# Antibody interface review: a bacterial DUF3168 protein

The target was a bacterial DUF3168 domain-containing protein, or possibly one domain of it. The site covered several β-strands with their adjoining loops and part of a helix, and the binder was an antibody Fv. All structures and binding outcomes here are predictions, with no experiment behind them.

Target sequence: MSVDTIEKAIRSILVNNSTVKAITTRCYPATLPQDPTYPLILFFKVTGNRDHHLQGPSGLAHPRFQVEAWATTYDAAKALANAIRGALDGYKGTVGTVVIGSILIESERDVYEDAVSCHRVIMDFFVWHSE

Starting heavy and light chains: VH: EVQLQESGPSLVKPSQTLSLTCSVTGVSVNENQWNWIRKFPGNKFEYMGYIIPMGVTNYNPSLKSRISFTRDTSKNQFYLKLNSVTTEDTATYYCAIQSLDIWGAGTTVTVSS VL: DVVMTQSPVSLPVSLGDQASISCRSSQSLLNKYGANFLHWFLQKPGQSPKLLIYKASNRVSGVPDRFSGSGSGTDFTFKISRVEAEDLGVYFCFQDFYTPYTFGGGTKLEIK

Folding the sequences together gives this model.
């Protein structure tokens, strides 16, 4: 299977991880289907001033990703978040053609979304990879 | 480079709906968290809320009954509607990306008869 | 709502002085990873706000090292080691740990 972007690589790590996939394989970059099924993972690249100052001297791409665990109960959201962190934090390896030097968690916070009655666990990761 | 620019009316009458547009370049409106913030006379900021890539919104409870955010991927814009405005809604309105990393230039709205 | 209390409201300085601004939150902004969700902005007259310090102590790229942030939990400090004319304006602390996110009342840095 060909993996040719960092986004596809991150999705592949998550959906193939044994702990994560025991909870869910619903892992969406950027957008969700209408009325999605929970629990789920939403992830996207963070763009802003802070991205520019994370560029490494070796020319390696150094994007920041926000990865979110969504579930209808707090305990389920935290369990999925712990599985995501286990799959990503400290990761080093090659996924298809993408070489990942490291993934490191920077922060985590909990948010409740009243409109859909869901818990979000929001994790920020630094990702070092070759393009 | 990411750039944001607010646009809309500079004068709105009480009880009307304020509608503002944030025009985005450099990234997709569908791939980031987008925020509205306003600054009242006297340098007091209020965070109004956000919309995330799922289209889920989170509004400041003080505004929840009057406010809505939407976006248009084809125009790469996102929008604020604020219903039933009063003179207390007179402010400069800003849009911003993610954790307020980059702000638009701001647009001043006066609510007056 | 988390209340953010800044002091002083106005800070008159001479150029070259050290400036110090306090921000206190009504609840802890520190997470289990040691990150403080407290940020500092400057708004110069006629400009939009500019992020200077994120997560209490991290300077945004391009922000001079005369600017610094410190503190943890509920008590935070922003400092300018040597005030320059371009530093004048209103400084705000901001928290994004608890919704609704909230700003401090601002501190106007101005010439004596």
């Amino acid at each position: 299977m060909s993996v040719d972007t960092i986004e596809k690589a991150i999705r592949s790590i998550l959906v193939n991880n044994s702990t994560v996939k025991a909870i869910t394989t619903r892992c969406y970059p950027a957008t969700l289907p209408q009325d999605p099924t929970y629990p789920l993972i939403l992830f996207f690249k963070v763009t802003g001033n802070r991205d520019h100052h994370l560029q490494g001297p070796s020319g390696l791409a150094h994007p920041r990703f926000q990865v979110e665990a969504w579930a209808t109960t707090y305990d389920a959201a935290k369990a999925l978040a712990n599985a995501i962190r286990g799959a990503l934090d400290g990761y080093k390896g090659t996924v298809g053609t993408v070489v990942i030097g490291s993934i490191l968690i920077e922060s985590e916070r909990d948010v409740y979304e009243d409109a859909v009655s869901c818990h979000r666990v929001i994790m920020d990761f630094f990702v070092w990879h070759s393009e | 480079e990411v750039q944001l620019q607010e646009s809309g009316p500079s004068l709105v009458k009480p009880s009307q709906t304020l509608s503002l547009t944030c025009s985005v370049t450099g990234v997709s409106v569908n791939e980031n968290q987008w925020n509205w913030i306003r600054k009242f006379p006297g340098n007091k900021f209020e965070y109004m809320g956000y919309i995330i890539p799922m289209g889920v919104t989170n509004y400041n409870p003080s505004l929840k009954s009057r406010i809505s955010f939407t976006r248009d991927t084809s125009k790469n814009q996102f929008y604020l509607k604020l219903n039933s405005v009063t003179t207390e809604d007179t402010a400069t309105y800003y849009c911003a990306i993610q954790s307020l990393d980059i702000w638009g230039a701001g647009t001043t709205v006066t609510v007056s008869s | 709502d988390v209340v953010m209390t800044q002091s002083p409201v106005s800070l008159p300085v001479s150029l070259g002085d050290q400036a110090s601004i306090s921000c206190r939150s009504s609840q802890s902004l520190l997470n289990k990873y040691g990150a403080n969700f407290l940020h500092w902005f400057l708004q110069k007259p006629g400009q939009s706000p500019k992020l200077l310090i994120y997560k209490a102590s991290n300077r945004v790229s391009g922000v001079p090292d005369r600017f610094s942030g410190s503190g943890s939990g509920t008590d935070f400090t922003f400092k300018i080691s040597r005030v320059e004319a371009e530093d004048l304006g209103v400084y705000f602390c901001f928290q994004d740990f608890y919704t609704p996110y909230t700003f401090g009342g601002g501190t106007k840095l101005e010439i004596k």

Residues are numbered sequentially along each chain, not by an antibody scheme. Heavy and light residues belong to the binder, and all others to the target. Each design was built on and compared with the reference, the best design up to that point.

## Heavy CDR2 and the Trp70 patch

The first design put methionine in place of heavy Ile52, which packed against Trp70 and Arg120. Predicted binding was greatly weakened, and the starting design remained the reference. No reliable bound arrangement emerged. The patch may need a compact, branched side chain rather than a longer, flexible one.

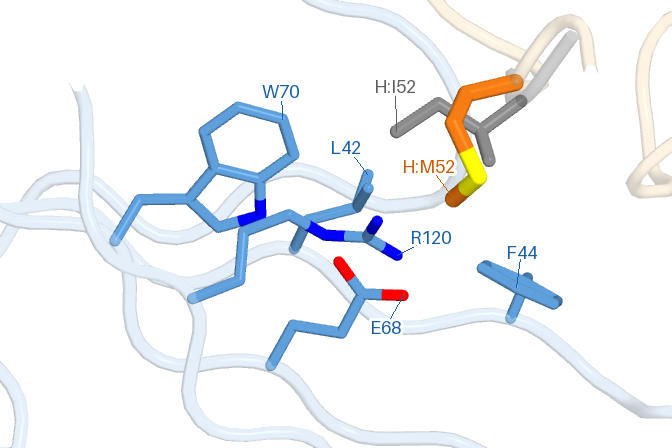
Methionine in place of heavy Ile52 near Trp70 and Arg120, with the old side chain gray, the new one orange and target residues blue. Only one of the repeated predictions is pictured each time, with dashes for its possible hydrogen bonds; the text goes by what most predictions agree on, which may be fewer bonds.

Next came valine in place of heavy Pro53, which lay against Ala30 and Phe44, and isoleucine in place of heavy Val56, which touched Trp70 and Glu113. The modelled interaction was strengthened, and this design became the reference. Val53 packed on Thr31, Leu32, Leu42 and Trp70, while Ile56 kept the old contacts and added Val116. Fuller coverage of this nonpolar surface probably explained the gain, though neither change was tried alone.

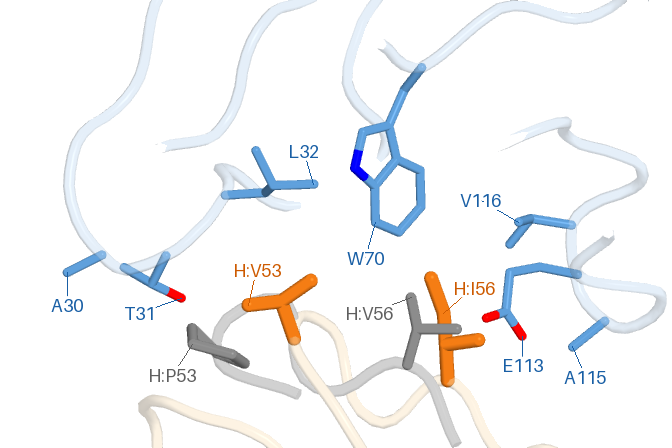
Valine in place of heavy Pro53 and isoleucine in place of heavy Val56, with Thr31, Leu32, Trp70 and Val116.

## Heavy CDR3 and the Thr47–Arg50 loop

Heavy Asp101 packed on Gly48 and formed a salt bridge with Arg50, whereas light Asn58 had no lasting contact. Asparagine in place of the former, with lysine in place of the latter, gave a binder predicted to be looser, and neither was kept. Asn101 traded the salt bridge for a hydrogen bond to the Thr47 backbone, and Lys58 paired with Glu106. Heavy Asn58 also lost its hydrogen bond to Glu113. The new ion pair brought no net benefit, but the cost could not be assigned to either change.

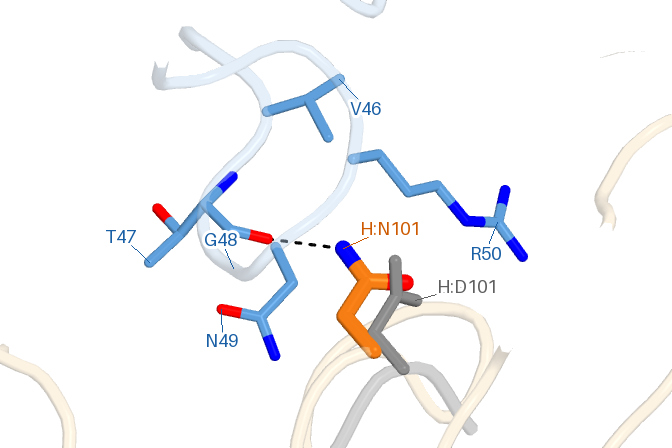
Asparagine in place of heavy Asp101, beside Thr47, Gly48 and Arg50.

Serine in place of heavy Asp101 then altered the same Arg50 partner on its own. Predicted affinity stayed about the same, and the reference stood. Ser101 only grazed Thr47 and Gly48. The salt bridge therefore seemed dispensable, and its loss alone was unlikely to explain the previous result.

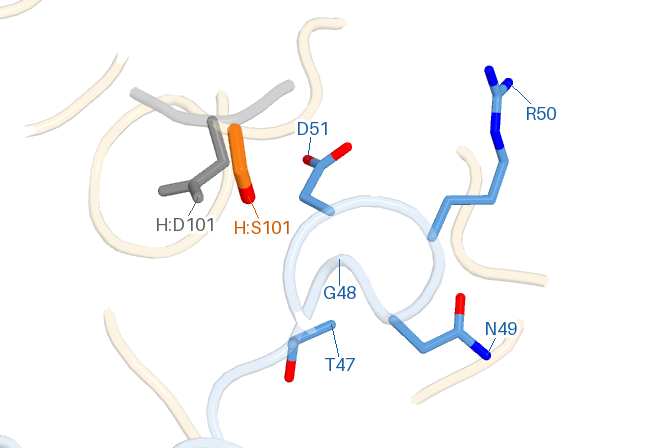
Serine in place of heavy Asp101, beside Thr47, Gly48 and Arg50.

Another design had tryptophan in place of heavy Gln98, which rested on Phe44 and hydrogen-bonded to Gln66. This seemed to hurt modelled binding and was dropped. The ring lay against Val46, Thr47 and Gly48 instead, and light Lys32 lost its salt bridge to Glu108. The extra bulk apparently could not replace glutamine's mix of packing and polar contact.

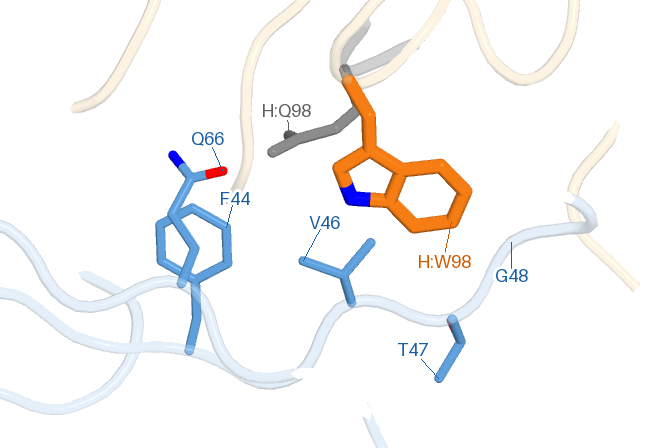
Tryptophan in place of heavy Gln98, with Phe44, Val46, Thr47, Gly48 and Gln66.

## Around Glu113 and the light CDR2 edge

Phenylalanine in place of heavy Thr57, which brushed Glu113 and Ala115, was combined with tyrosine in place of light Asn58, which had no regular partner. Predicted binding was sharply weakened, so both were discarded. Phe57 packed on Ala115, Tyr58 found no stable contact, and heavy Lys64 lost its salt bridge to Asp114. These small differences did not account for so large a drop.

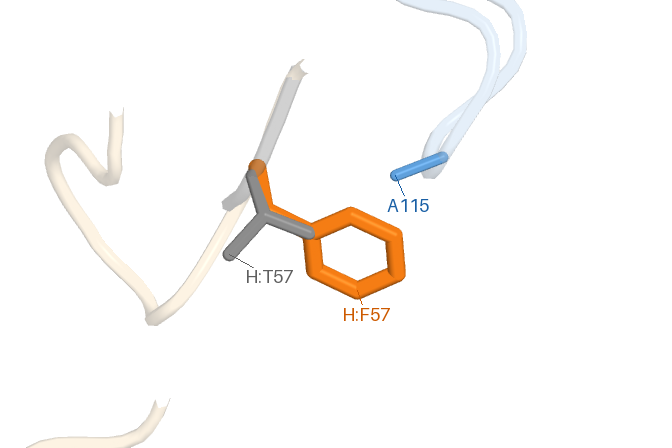
Phenylalanine in place of heavy Thr57, next to Ala115.

Heavy Tyr50 hydrogen-bonded to Glu113 and Arg120, and heavy Asn58 to Glu113. With threonine in place of Tyr50 and leucine in place of Asn58, the computed interaction was much weaker, and the reference was retained. The complex could not be modelled with confidence. Threonine was probably too short to span the charged pair, and leucine's side chain cannot hydrogen-bond.

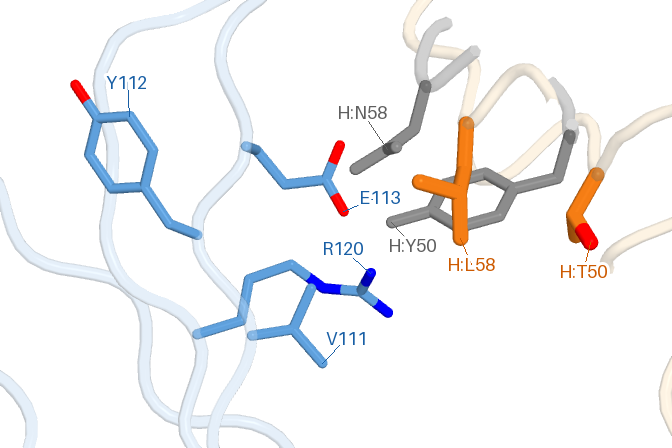
Threonine in place of heavy Tyr50 and leucine in place of heavy Asn58, near Glu113 and Arg120.

Valine in place of heavy Tyr50 came with asparagine in place of light Ser61, which only skimmed Asn49 and Asp51. The pair was expected to make a far looser binder and was set aside. Again there was no dependable placement on the target. Both designs lacking Tyr50 pointed to its long reach and hydroxyl as important, although each carried a second change.

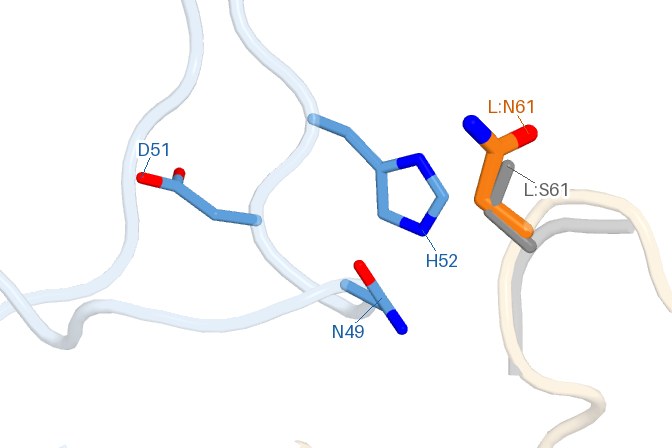
Asparagine in place of light Ser61, near Asn49, Asp51 and His52.

## Phe44 and the Ile105–Arg109 strand

The next design used serine in place of heavy Gln98, the partner of Phe44 and Gln66, and tyrosine in place of light Lys32, which paired with Glu108 but sat near the like-charged Lys78. Predicted affinity fell, and the reference held. Ser98 bonded to the Thr47 backbone instead, and Tyr32 made no persistent contact. As in the tryptophan design, both the Gln66 bond and the Glu108 salt bridge were gone, so either loss could have mattered.

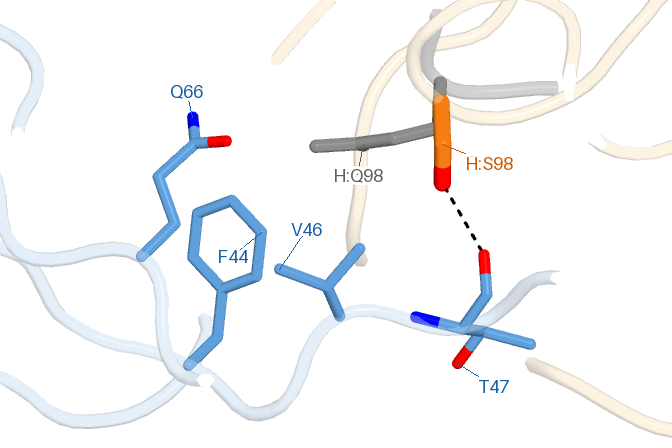
Serine in place of heavy Gln98, with Phe44, Thr47 and Gln66.

Tyrosine in place of light Phe97 altered a ring that packed on Arg109. It seemed to help modelled binding and entered the reference. Tyr97 packed on the same arginine, so the contacts did not explain the gain. A more polar ring may simply suit this charged surface.

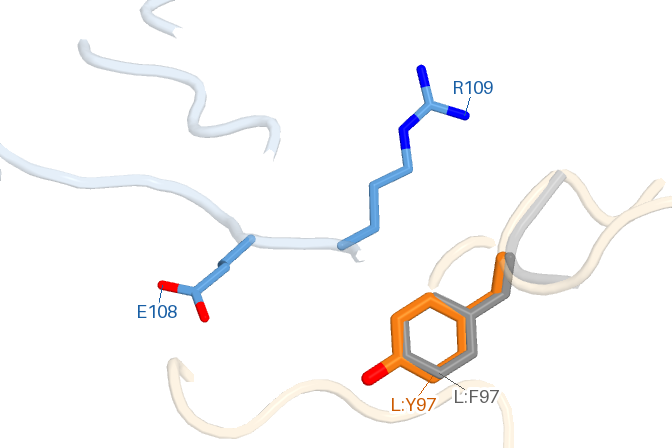
Tyrosine in place of light Phe97, beside Glu108 and Arg109.

Serine in place of heavy Asn58, a hydrogen-bond partner of Glu113, accompanied aspartate in place of light Tyr33, which bonded to Arg85 and packed on it, Ile105, Ser107 and Glu108. Predicted binding was weakened, and neither change was carried forward. Ser58 hardly reached Glu113. Asp33 formed a salt bridge with Arg85 but sat near the negative Glu108. That repulsion, the lost ring packing and the lost hydrogen bond could each have contributed.

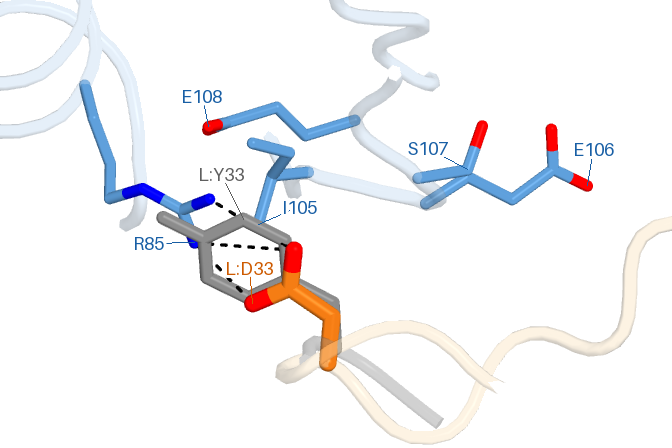
Aspartate in place of light Tyr33, with Arg85, Ile105, Ser107 and Glu108.

Tyrosine in place of heavy Asn32, which hydrogen-bonded to Thr47, was paired with aspartate in place of light Asn31, which lay on Ser107. The modelled interaction was strengthened, making this the reference. Heavy Tyr32 packed on Phe44 and Thr47, while Asp31 stayed on Ser107 and bonded to the Glu108 backbone. Heavy Asn58 also gained a bond to the Tyr112 backbone. Aromatic packing and the added hydrogen bonds were both plausible causes.

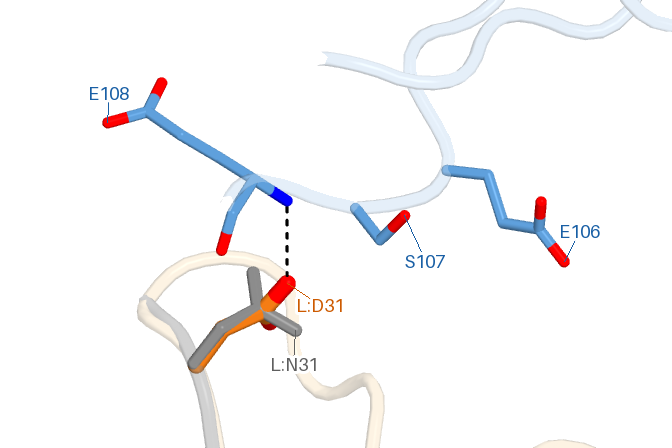
Aspartate in place of light Asn31, beside Ser107 and Glu108.

Glycine in place of light Asp31, now the partner of Ser107 and Glu108, came with phenylalanine in place of light Tyr54, which packed on Arg50 and Arg64. The binder was predicted to be neither tighter nor looser, and the reference stayed. Gly31 lost the contacts, Phe54 kept them, and light Lys32 exchanged its Glu108 salt bridge for a hydrogen bond to Asn82. Neither Asp31 nor the Tyr54 hydroxyl looked essential, although opposing effects might have cancelled.

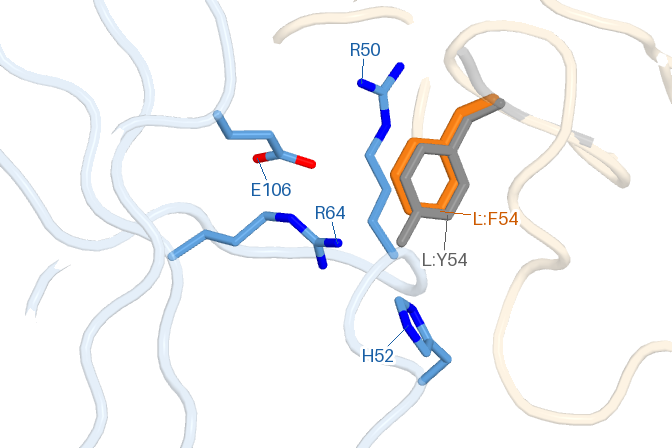
Phenylalanine in place of light Tyr54, near Arg50 and Arg64.

Another design placed leucine at heavy Asn58, which bonded to Tyr112 and Glu113, and lysine in place of light Tyr33, which covered Arg85, Ile105, Ser107 and Glu108. Predicted affinity declined, and both were dropped. Leu58 made only glancing contacts. Lys33 kept some packing and took over the Glu108 salt bridge from light Lys32, but lay near the positive Arg85. Either charge at position 33 thus met a like charge, which suggested that a neutral ring fits better. Both of those designs also changed heavy Asn58, however.

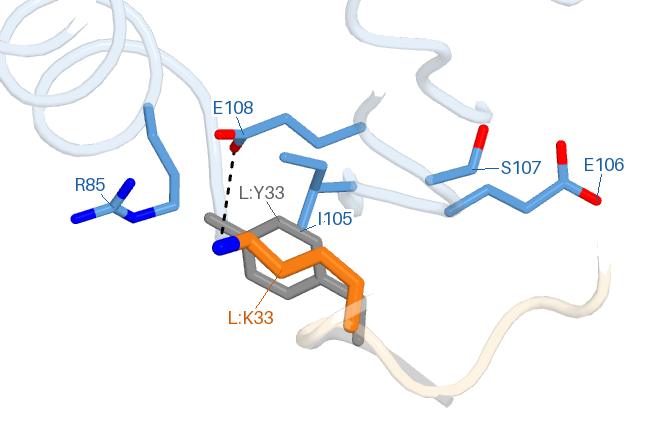
Lysine in place of light Tyr33, with Arg85, Ile105, Ser107 and Glu108.

Arginine in place of light Phe37, which packed along Ser107, Glu108 and Arg109, was joined by tyrosine in place of light Asp96, which held Arg109 by a salt bridge and a backbone hydrogen bond. This seemed to hurt modelled binding severely, and the reference was unchanged. No trustworthy complex was obtained. Removing Arg109's counter-charge while adding a positive charge beside it was a likely cause.

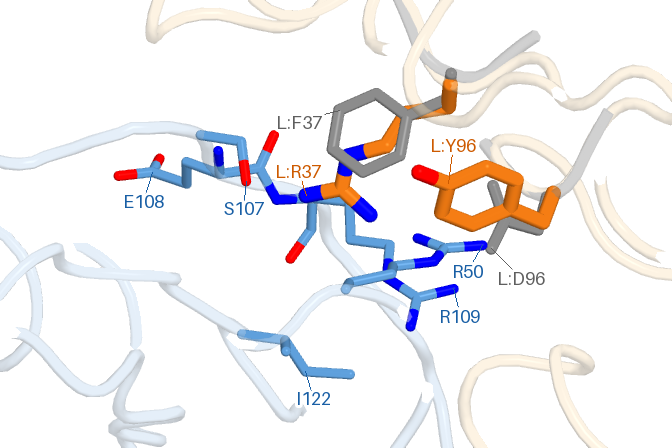
Arginine in place of light Phe37 and tyrosine in place of light Asp96, overlaid on the reference's pose near Ser107, Glu108 and Arg109.

## The whole interface

The best design carried heavy Tyr32, Val53 and Ile56 with light Asp31 and Tyr97. It was predicted to bind far better than the start, with a confidently modelled interface.

Final heavy and light chains: VH: EVQLQESGPSLVKPSQTLSLTCSVTGVSVNEYQWNWIRKFPGNKFEYMGYIIVMGITNYNPSLKSRISFTRDTSKNQFYLKLNSVTTEDTATYYCAIQSLDIWGAGTTVTVSS VL: DVVMTQSPVSLPVSLGDQASISCRSSQSLLDKYGANFLHWFLQKPGQSPKLLIYKASNRVSGVPDRFSGSGSGTDFTFKISRVEAEDLGVYFCFQDYYTPYTFGGGTKLEIK

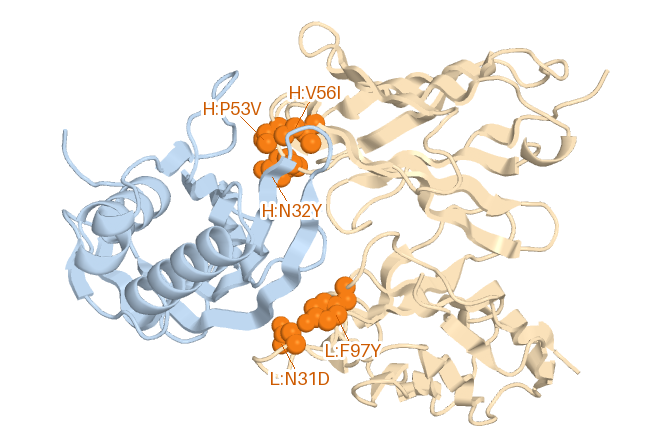
The final complex, with the target pale blue, the binder pale orange and side chains that differ from the start as orange spheres.

The predictions favored branched nonpolar side chains at heavy 52, 53 and 56 over Leu32, Leu42, Trp70 and Val116. Around Glu113 and Arg120 they favored the hydrogen bonds of heavy Tyr50 and Asn58, and near Phe44 a ring at heavy 32 with glutamine at heavy 98 reaching Gln66. Along Ile105 to Arg109, the preferred set was light Tyr33, Phe37 and Tyr97, with light Asp96 opposite Arg109. Heavy 101 and light 31 and 54 appeared more tolerant.

The clearest single changes to avoid were methionine at heavy 52 and tryptophan at heavy 98. Paired changes also argued against shortening heavy Tyr50, putting a charge between Arg85 and Glu108, or making the surroundings of Arg109 more positive. No design that added a salt bridge through a changed residue improved predicted binding.